Target, lipoprotein NlpI from Methanoregulaceae archaeon PtaU1.Bin059 (possibly one domain of it): MTFCEECGASLQPGQKFCEQCGKQVAQGGPLDPGVPSANPDQAECWFEIGLERDERMDYSGAVEAYEKALSLRDDFYEALFNRGYDLILLNDYAGAEESLGRAITLQPDDAHALKYRALALHELGREDEAKELMERAKCLKPGI

Starting design, a 63-residue minibinder: MTPAERLKEIIEAYRSGELSREEAKALSKELIEEHPEYFDEHDDEIFYELYPWYAALKSYANR

Computed backbone of the complex, before any changes:
Amino acid sequence: MTFCEECGASLQPGQKFCEQCGKQVAQGGPLDPGVPSANPDQAECWFEIGLERDERMDYSGAVEAYEKALSLRDDFYEALFNRGYDLILLNDYAGAEESLGRAITLQPDDAHALKYRALALHELGREDEAKELMERAKCLKPGI
Amino acid sequence: MTPAERLKEIIEAYRSGELSREEAKALSKELIEEHPEYFDEHDDEIFYELYPWYAALKSYANR
């Protein structure tokens, strides 16, 4: 039985990431030339755990993973975006609006982020704000 | 093969570990730049069908 060096959680044989803390589990194998053998950024590990949970439709578990990624790197655009989208799927429109608002600050020209923040604003009854964001999204991607 | 089908191949290679996320982002960016009208026209359909994987690759690649 092996244990995560960061948090002490039990690891299964062949497990690539600790599901408790997101630390990549070291795997014995040939090194890629020019890439160090050190562990990758822990925020990226949590992000990939979130992607796997989304694939299984575990949206609340995915949100938890994205939040852990954001606690380590608070300007992680893709985690902010996916967290916001999943919060819409969970009917947490206030959380979605907040997360997507942060994402838009980082990438103001992502039509999907504008669209889904507008959707969250609409569900919150903030219609004028929703309309403005949707119009911006359509200017960027007319078919959106 | 449509550009969306080529994108699915990039995503599958990322999911399998064949490509790193950085490599998949670079390939996705090149594919989108080769077919800008296709991705503008079909963007919402592709996004919905390929979530979370397209979102993980597209947002960063468009910066």
């Amino acid at each position: 039985m092996t244990f995560c060096e960061e948090c002490g959680a039990s690891l299964q044989p062949g497990q690539k990431f600790c599901e408790q803390c997101g630390k990549q589990v070291a795997q014995g194998g040939p090194l890629d030339p020019g890439v160090p053998s050190a562990n990758p950024d822990q925020a990226e590990c949590w992000f990939e755990i979130g992607l796997e949970r989304d694939e299984r439709m575990d949206y609340s578990g995915a949100v938890e993973a994205y939040e852990k990624a954001l606690s380590l790197r608070d300007d992680f655009y893709e985690a902010l975006f996916n967290r916001g989208y999943d919060l819409i799927l969970l009917n947490d429109y206030a959380g979605a609006e907040e997360s997507l608002g942060r994402a838009i600050t980082l990438q103001p020209d992502d039509a999907h982020a504008l669209k889904y923040r507008a959707l969250a604003l609409h569900e919150l009854g903030r219609e004028d704000e929703a309309k403005e964001l949707m119009e911006r999204a359509k200017c960027l991607k007319p078919g959106i | 093969m449509t550009p969306a089908e080529r994108l699915k191949e990039i995503i599958e290679a990322y999911r399998s570990g064949e490509l790193s996320r950085e490599e998949a982002k670079a390939l996705s960016k090149e594919l989108i730049e080769e077919h800008p009208e296709y991705f503008d026209e079909h963007d919402d359909e592709i996004f919905y069908e390929l979530y979370p994987w397209y979102a993980a690759l597209k947002s960063y690649a468009n910066r």

The site is largely helical. It combines acidic target residues (E44, E48, E52, D54, E55, E78, D86) with aromatic and nonpolar ones (F47, L51, Y77, F81, Y85, Y116), and also includes target N82, Q107, H112, K115 and K141.

All structures and binding outcomes here are computational estimates, and none has been measured. Each mutant is made from the incumbent, the best design so far, and compared with it. Residues belong to the binder unless identified as the target's.

## W53R and S59M

W53, in helix 4, rests against target L51 and E55 and hydrogen-bonds to the latter, while loop residue S59 has no lasting contact. Is the design expected to bind worse after W53R and S59M?

Prediction: Yes, it binds far worse. No reliable bound arrangement emerges. Losing the broad tryptophan ring is a plausible cause, although S59M may contribute.

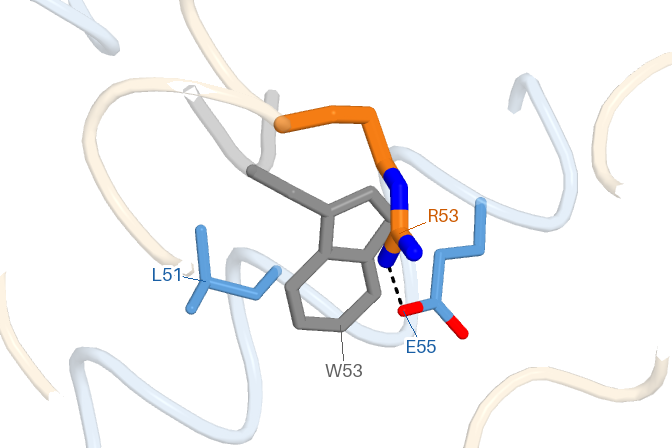
W53R beside target L51 and E55, with the old side chain gray, the new one orange and target residues blue. Dashes in these pictures mark polar contacts in a single prediction; the text counts only contacts that most of the models share.

## K8R, D43E and Y48E

K8, in helix 1, has no steady partner. In helix 3, D43 hydrogen-bonds to target H112 and touches target K141, while Y48 grazes target Y85. Does the K8R, D43E, Y48E mutant lose predicted affinity?

Prediction: No, it gains affinity and becomes the incumbent. E43 forms a salt bridge with target K141, displacing D40 from that role. E48 pairs with target K115 and hydrogen-bonds to target Y116, while R8 stays unengaged. Acids plausibly suit this basic patch, but no single replacement can take the credit.

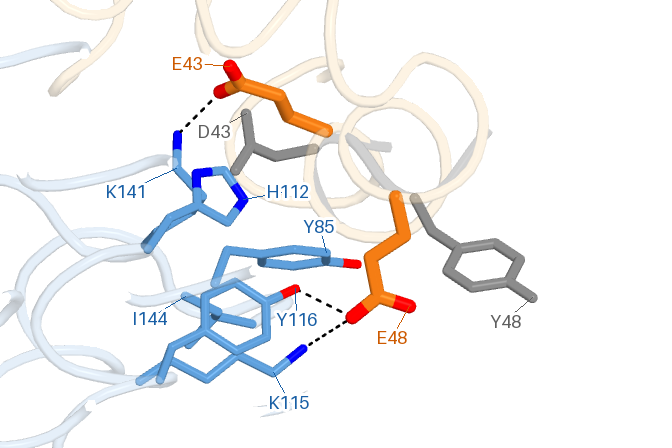
D43E and Y48E with target Y85, H112, K115, Y116 and K141.

## Y51L

Loop residue Y51 lies against target D54, N82 and Y85, hydrogen-bonding to target D54, D86 and the N82 backbone. Is Y51L expected to gain or lose affinity?

Prediction: It is likely to lose a great deal. The binder has no dependable placement, perhaps because a shorter, branched leucine cannot supply the flat face of an aromatic ring.

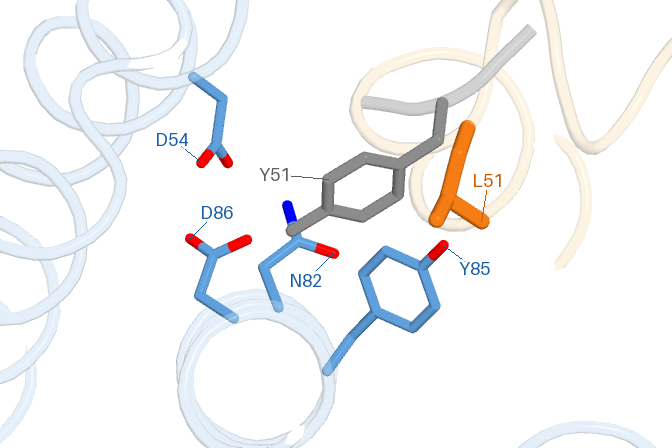
Y51L with target D54, N82, Y85 and D86.

## Y14L and Y51K

Y14, in helix 1, only brushes target L51 in the incumbent, whereas Y51 sits among target D54, N82, Y85 and D86. Is modelled binding worse after Y14L and Y51K?

Prediction: Yes, far worse, with no convincing complex. Lysine complements the nearby acids in charge, but probably cannot replace the ring's packing. The share due to Y14L is unknown.

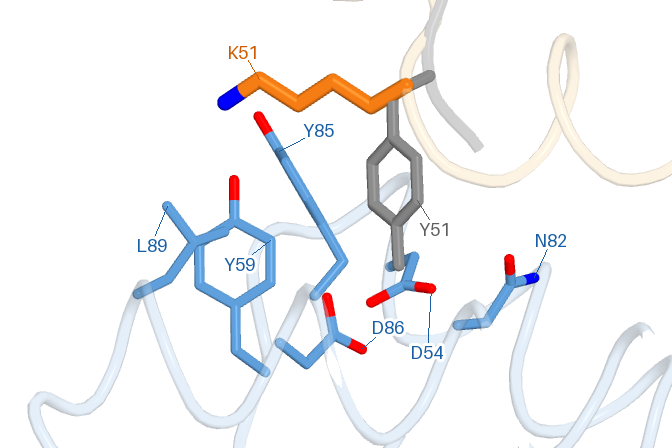
Y51K with target D54, Y59, N82, Y85 and D86.

## E48Y and K58I

E48 engages target K115 and Y116. Loop residue K58 lies against target Y77 and F81, pairs with target D110 and hydrogen-bonds to target H112. Does the E48Y, K58I mutant lose predicted affinity?

Prediction: No, affinity is roughly preserved, and the incumbent stays. Y48 retains a hydrogen bond to target Y116 without the salt bridge, and I58 disengages. New salt bridges from R15 to target E52 and from D40 to target K141 may compensate, or the lost contacts may matter little.

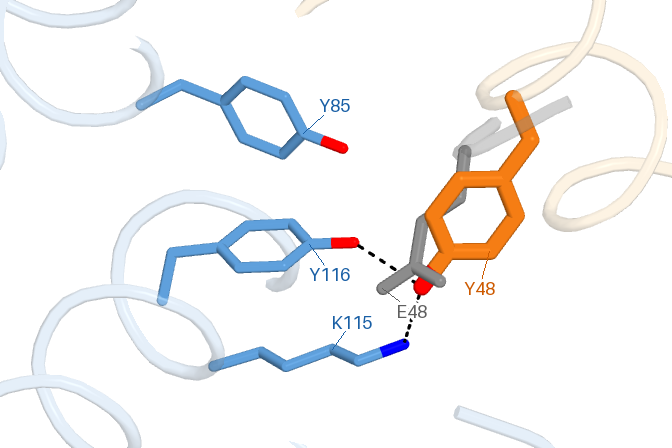
E48Y with target Y85, K115 and Y116.

## Y51W

Y51 combines ring packing with hydrogen bonds around target D54, N82, Y85 and D86. Should Y51W be expected to raise or lower affinity?

Prediction: It is likely to lower it sharply. The binder shifts, W51 touches only target Y85, and K58 leaves target Y77. Aromatic character alone seems insufficient, as the fused rings are probably too bulky here.

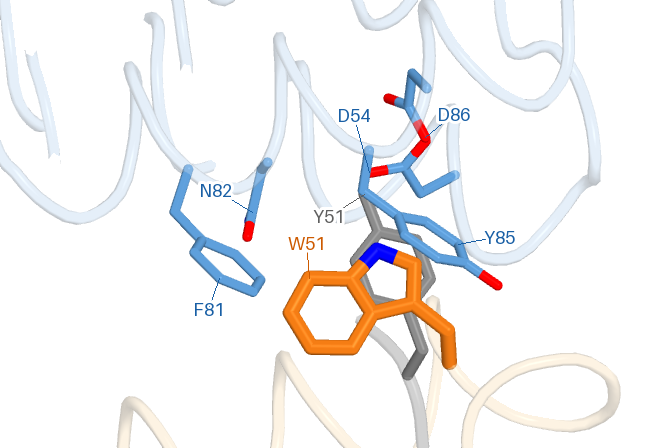
Y51W with target D54, F81, N82, Y85 and D86.

## R21L, E48D and N62D

R21, in helix 2, pairs with target E44 and leans on target F47. E48 engages target K115 and Y116, and loop residue N62 touches target D110. Is the design predicted to bind worse after R21L, E48D and N62D?

Prediction: Yes, much worse. L21 meets target F47 and E48 but cannot form a salt bridge, and neither aspartate holds a contact. Lost charge at 21 and shorter reach at 48 may both contribute.

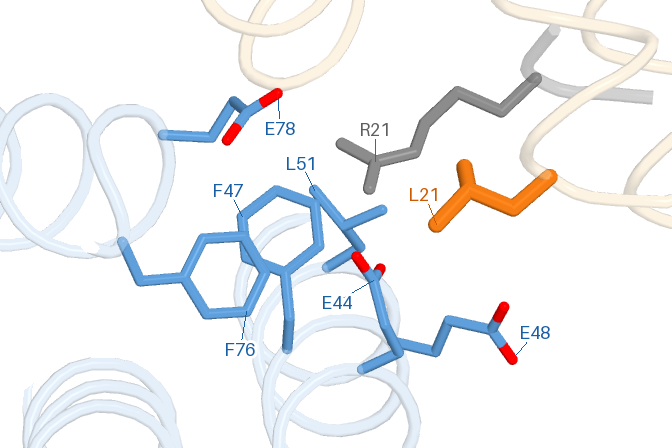
R21L with target E44, F47, E48 and E78.

## A56G, K58E and R63M

A56, in helix 4, nestles against target F47 and L51. K58 contacts target Y77, F81, D110 and H112, and terminal R63 skims target L140. Does the A56G, K58E, R63M mutant lose computed affinity?

Prediction: Yes, the loss is large. The binder moves, G56 merely grazes target E78, and M63 is unengaged. E58 keeps the hydrogen bond to target H112 but sits near target D110. Charge repulsion, lost packing and glycine's tendency to loosen helices are all possible causes.

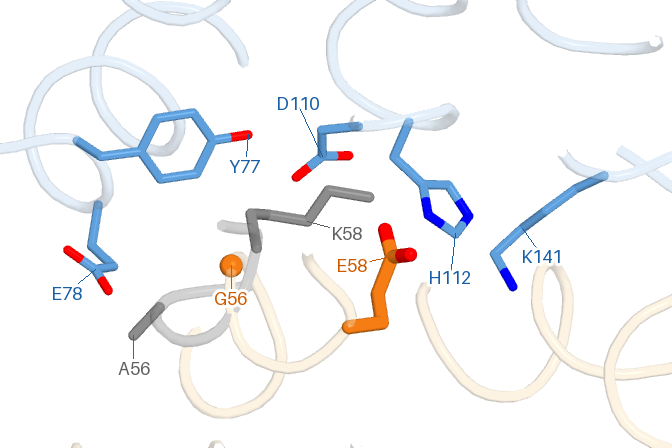
K58E and A56G with target Y77, E78, D110 and H112, the old binder overlaid on the new pose.

## A55N

A55, in helix 4, touches target F81. Is A55N expected to gain or lose affinity?

Prediction: It is likely to gain affinity, and the replacement carries forward. N55 keeps that contact and adds a hydrogen bond to target N82, suggesting that a small amide suits this partly polar spot. Elsewhere, R21 meets target F76, F47 meets target Y85 and Y60 meets target Q107, while D44 leaves target I144 and K58 leaves target Y77.

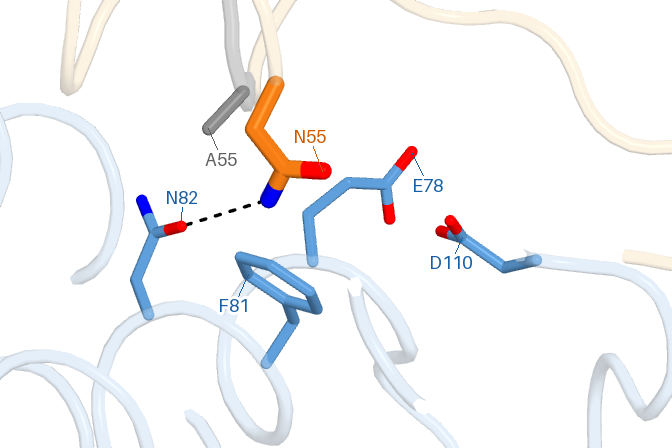
A55N with target E78, F81, N82 and D110.

## R21E, P52Y and N55H

R21 now forms salt bridges with target E44 and E78. P52, in helix 4, rests on target L51 and D54, and N55 engages target F81 and N82. Is modelled binding worse after R21E, P52Y and N55H?

Prediction: Yes, far worse. No trustworthy binding mode appears. Placing an acid among acids could cause repulsion, and the larger rings could crowd the interface, but these effects cannot be separated.

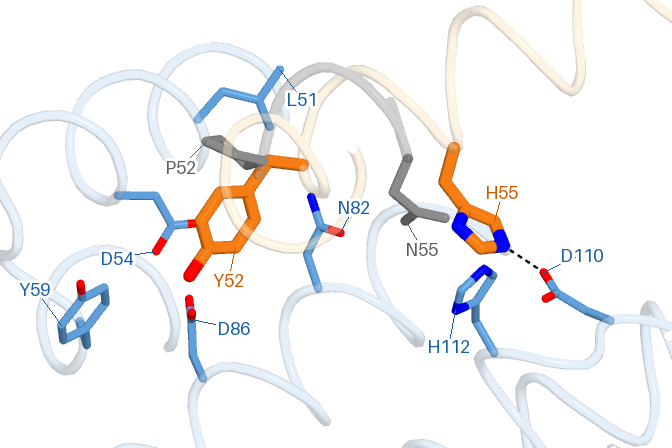
P52Y and N55H with target L51, D54, N82 and D86.

## Y14H and N55M

Y14 lies against target E48 and L51, hydrogen-bonding to the former. N55 touches target F81 and hydrogen-bonds to target N82. Does the Y14H, N55M mutant lose predicted affinity?

Prediction: Yes, affinity is lost. H14 keeps the hydrogen bond without the packing, while M55 keeps the packing without the hydrogen bond. Each position may benefit from doing both jobs, though either replacement could account for the decline.

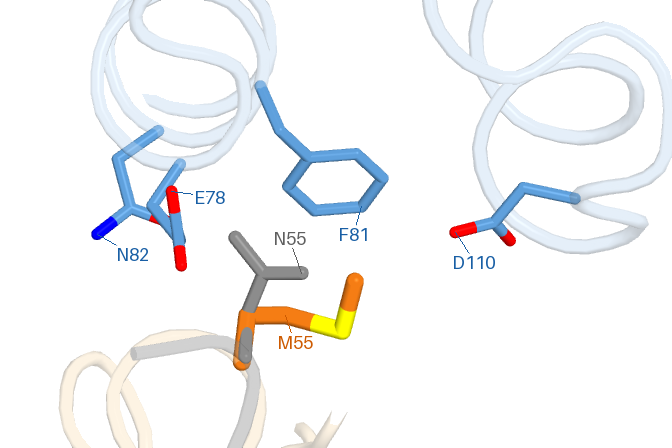
N55M with target E78, F81, N82 and D110.

## W53N

W53 covers target L51, E52 and E55, with a hydrogen bond to the last. Is W53N expected to strengthen or weaken binding?

Prediction: It is likely to weaken it greatly, and the binder cannot be placed with confidence. This lone replacement shows that the tryptophan matters, presumably because a small polar side chain cannot cover the same stretch of target helix.

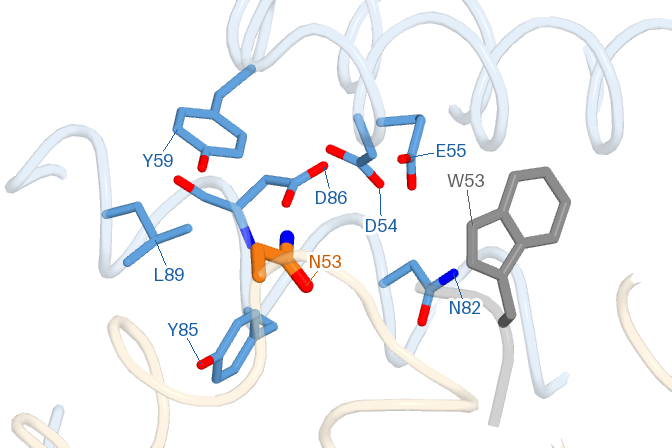
W53N with target D54, E55, Y59 and Y85, the mutant overlaid on the earlier design's pose.

## Y51F and R63E

Y51 packs against target D54, N82 and Y85 and hydrogen-bonds to target D54, D86 and the N82 backbone. R63 just reaches target L106. Is the design predicted to bind worse after Y51F and R63E?

Prediction: No, it binds better and becomes the incumbent. F51 preserves the packing without the hydrogen bonds, suggesting that ring shape matters more than the hydroxyl. E63 sits near the like-charged target E78, but N62 gains hydrogen bonds to target Q107 and the target L106 backbone. Either replacement could be behind the gain.

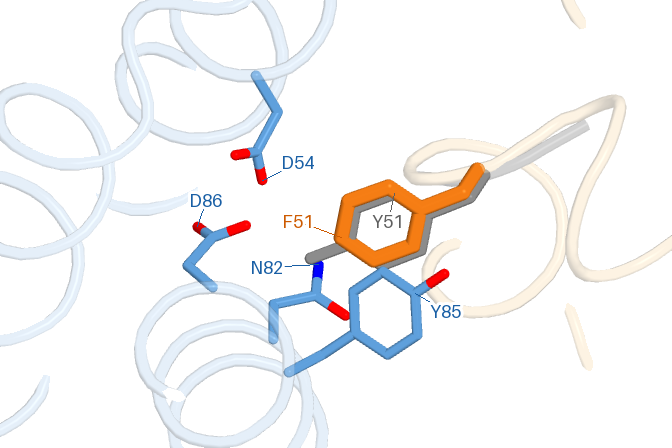
Y51F with target D54, N82, Y85 and D86.

## F47N and Y60F

F47, in helix 3, sits among target F81, Y85, H112 and Y116. Loop residue Y60 rests on target Y77, E78 and Q107. Does the F47N, Y60F mutant lose computed affinity?

Prediction: Yes, a great deal. N47 offers only a hydrogen bond to target Y85, and F60 makes glancing contact with target E78 and Q107. Taking a ring out of the aromatic cluster is probably costly, and looser packing at 60 may add to it.

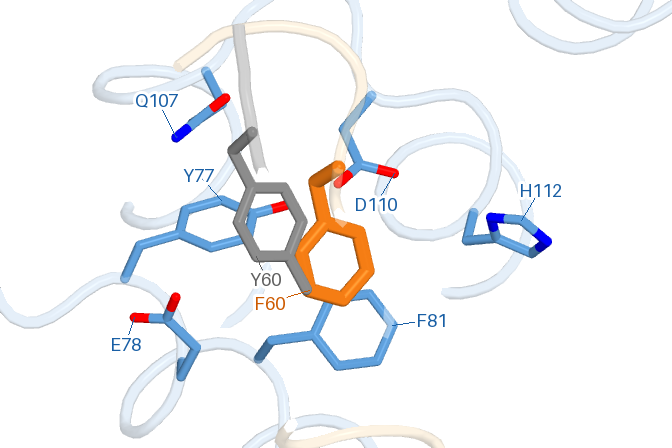
Y60F with target Y77, E78, F81 and Q107.

## E43K, A61T and N62S

E43 touches target H112 and pairs with target K141. In the tail, A61 brushes target Q107, and N62 hydrogen-bonds to target L106 and Q107. Is the E43K, A61T, N62S mutant expected to gain or lose affinity?

Prediction: It is likely to lose heavily. K43 still touches target H112 and K141 but has no salt bridge, and T61 and S62 hold no steady contacts. Y14 also loses its packing. Both the charge reversal and the released tail may be responsible.

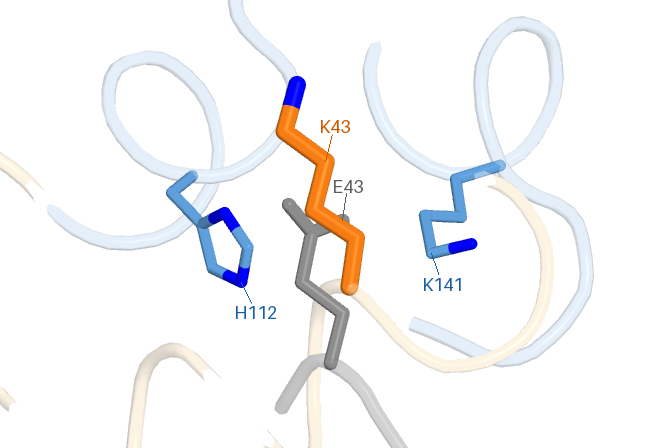
E43K with target H112 and K141.

## F47R and Y60E

F47 contacts the rings of target F81, Y85, H112 and Y116, while Y60 lies along target Y77, E78 and Q107. Is modelled binding worse after F47R and Y60E?

Prediction: Yes, far worse. R47 engages only target H112, and E60 moves against target D109 and D110, whose charge it shares. Charged side chains appear to be poor substitutes for these rings, though the individual costs are unknown.

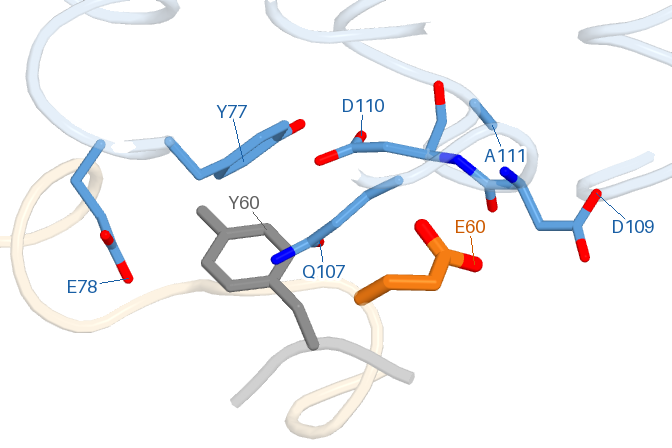
Y60E with target Y77, E78, Q107, D109 and D110.

## R21Q, E43P and Y60M

R21 pairs with target E44 and E78, E43 pairs with target K141, and Y60 touches target Y77, E78 and Q107. Does the R21Q, E43P, Y60M mutant lose predicted affinity?

Prediction: Yes, affinity falls steeply. Q21 and M60 disengage, and Y14 loses its contacts. P43 touches target K141 and G143 and hydrogen-bonds through its backbone to target H112. That probably cannot offset the missing salt bridges and ring, and proline may also strain helix 3.

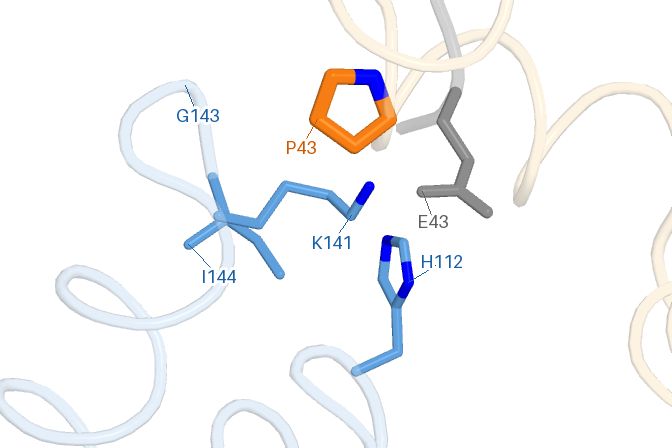
E43P with target H112, K141, G143 and I144.

## R15Y

R15, in helix 1, forms salt bridges with target E52 and E55. Is R15Y expected to gain or lose affinity?

Prediction: It is likely to lose substantially, and no reliable complex emerges. A neutral ring presumably cannot replace arginine's positive charge beside these glutamates.

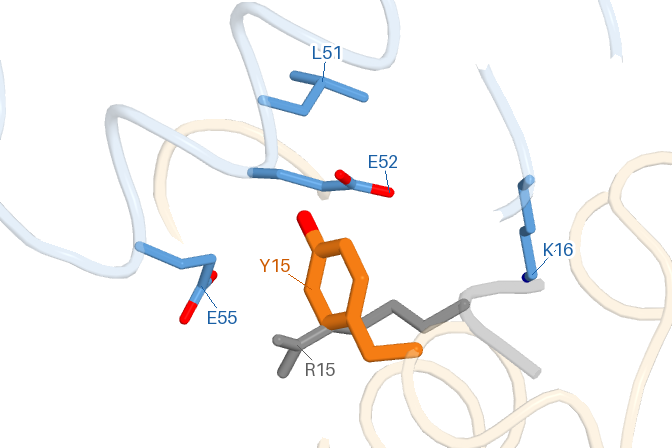
R15Y with target K16, L51, E52 and E55.

## Which design comes out best?

The last incumbent carries K8R, D43E, Y48E, Y51F, A55N and R63E. It is predicted to bind far better than the starting design, with a confidently modelled interface.

Final sequence: MTPAERLREIIEAYRSGELSREEAKALSKELIEEHPEYFDEHEDEIFEELFPWYNALKSYANE

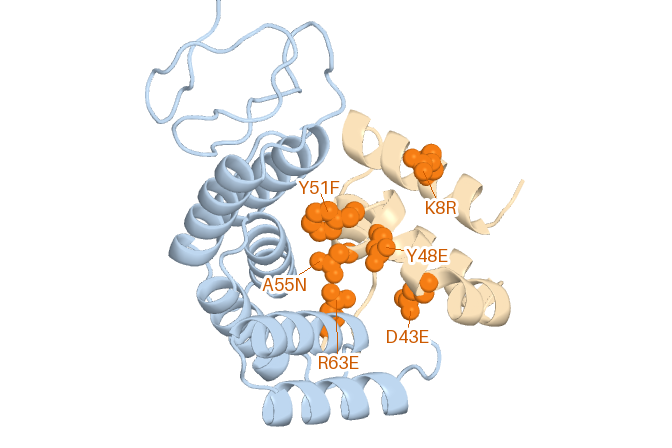
The whole final complex, with the target pale blue, the binder pale orange and side chains that differ from the start as orange spheres.

## What does this target want from a binder?

The predictions favor a closely fitted aromatic center. Single replacements support tryptophan at 53 over target L51 and E55, and asparagine at 55 beside target F81 and N82. Position 51 takes phenylalanine or tyrosine, while leucine and tryptophan fare badly. Combined replacements suggest, less firmly, keeping F47 in the target's aromatic cluster, compact P52 and A56 against target L51, and Y14, Y60 and N62 around them.

They also favor complementary charges around that center. The clearest case is arginine at 15, facing target E52 and E55. Arginine at 21 appears to suit target E44 and E78, and glutamate at 43 appears to suit target K141. Positions 48 and 58 look more tolerant, since E48Y and K58I together change little.

The predictions argue against trading the central rings for small or charged side chains, adding too much bulk at 51, removing the positive charge at 15 or 21, and reversing a charge that already faces its partner.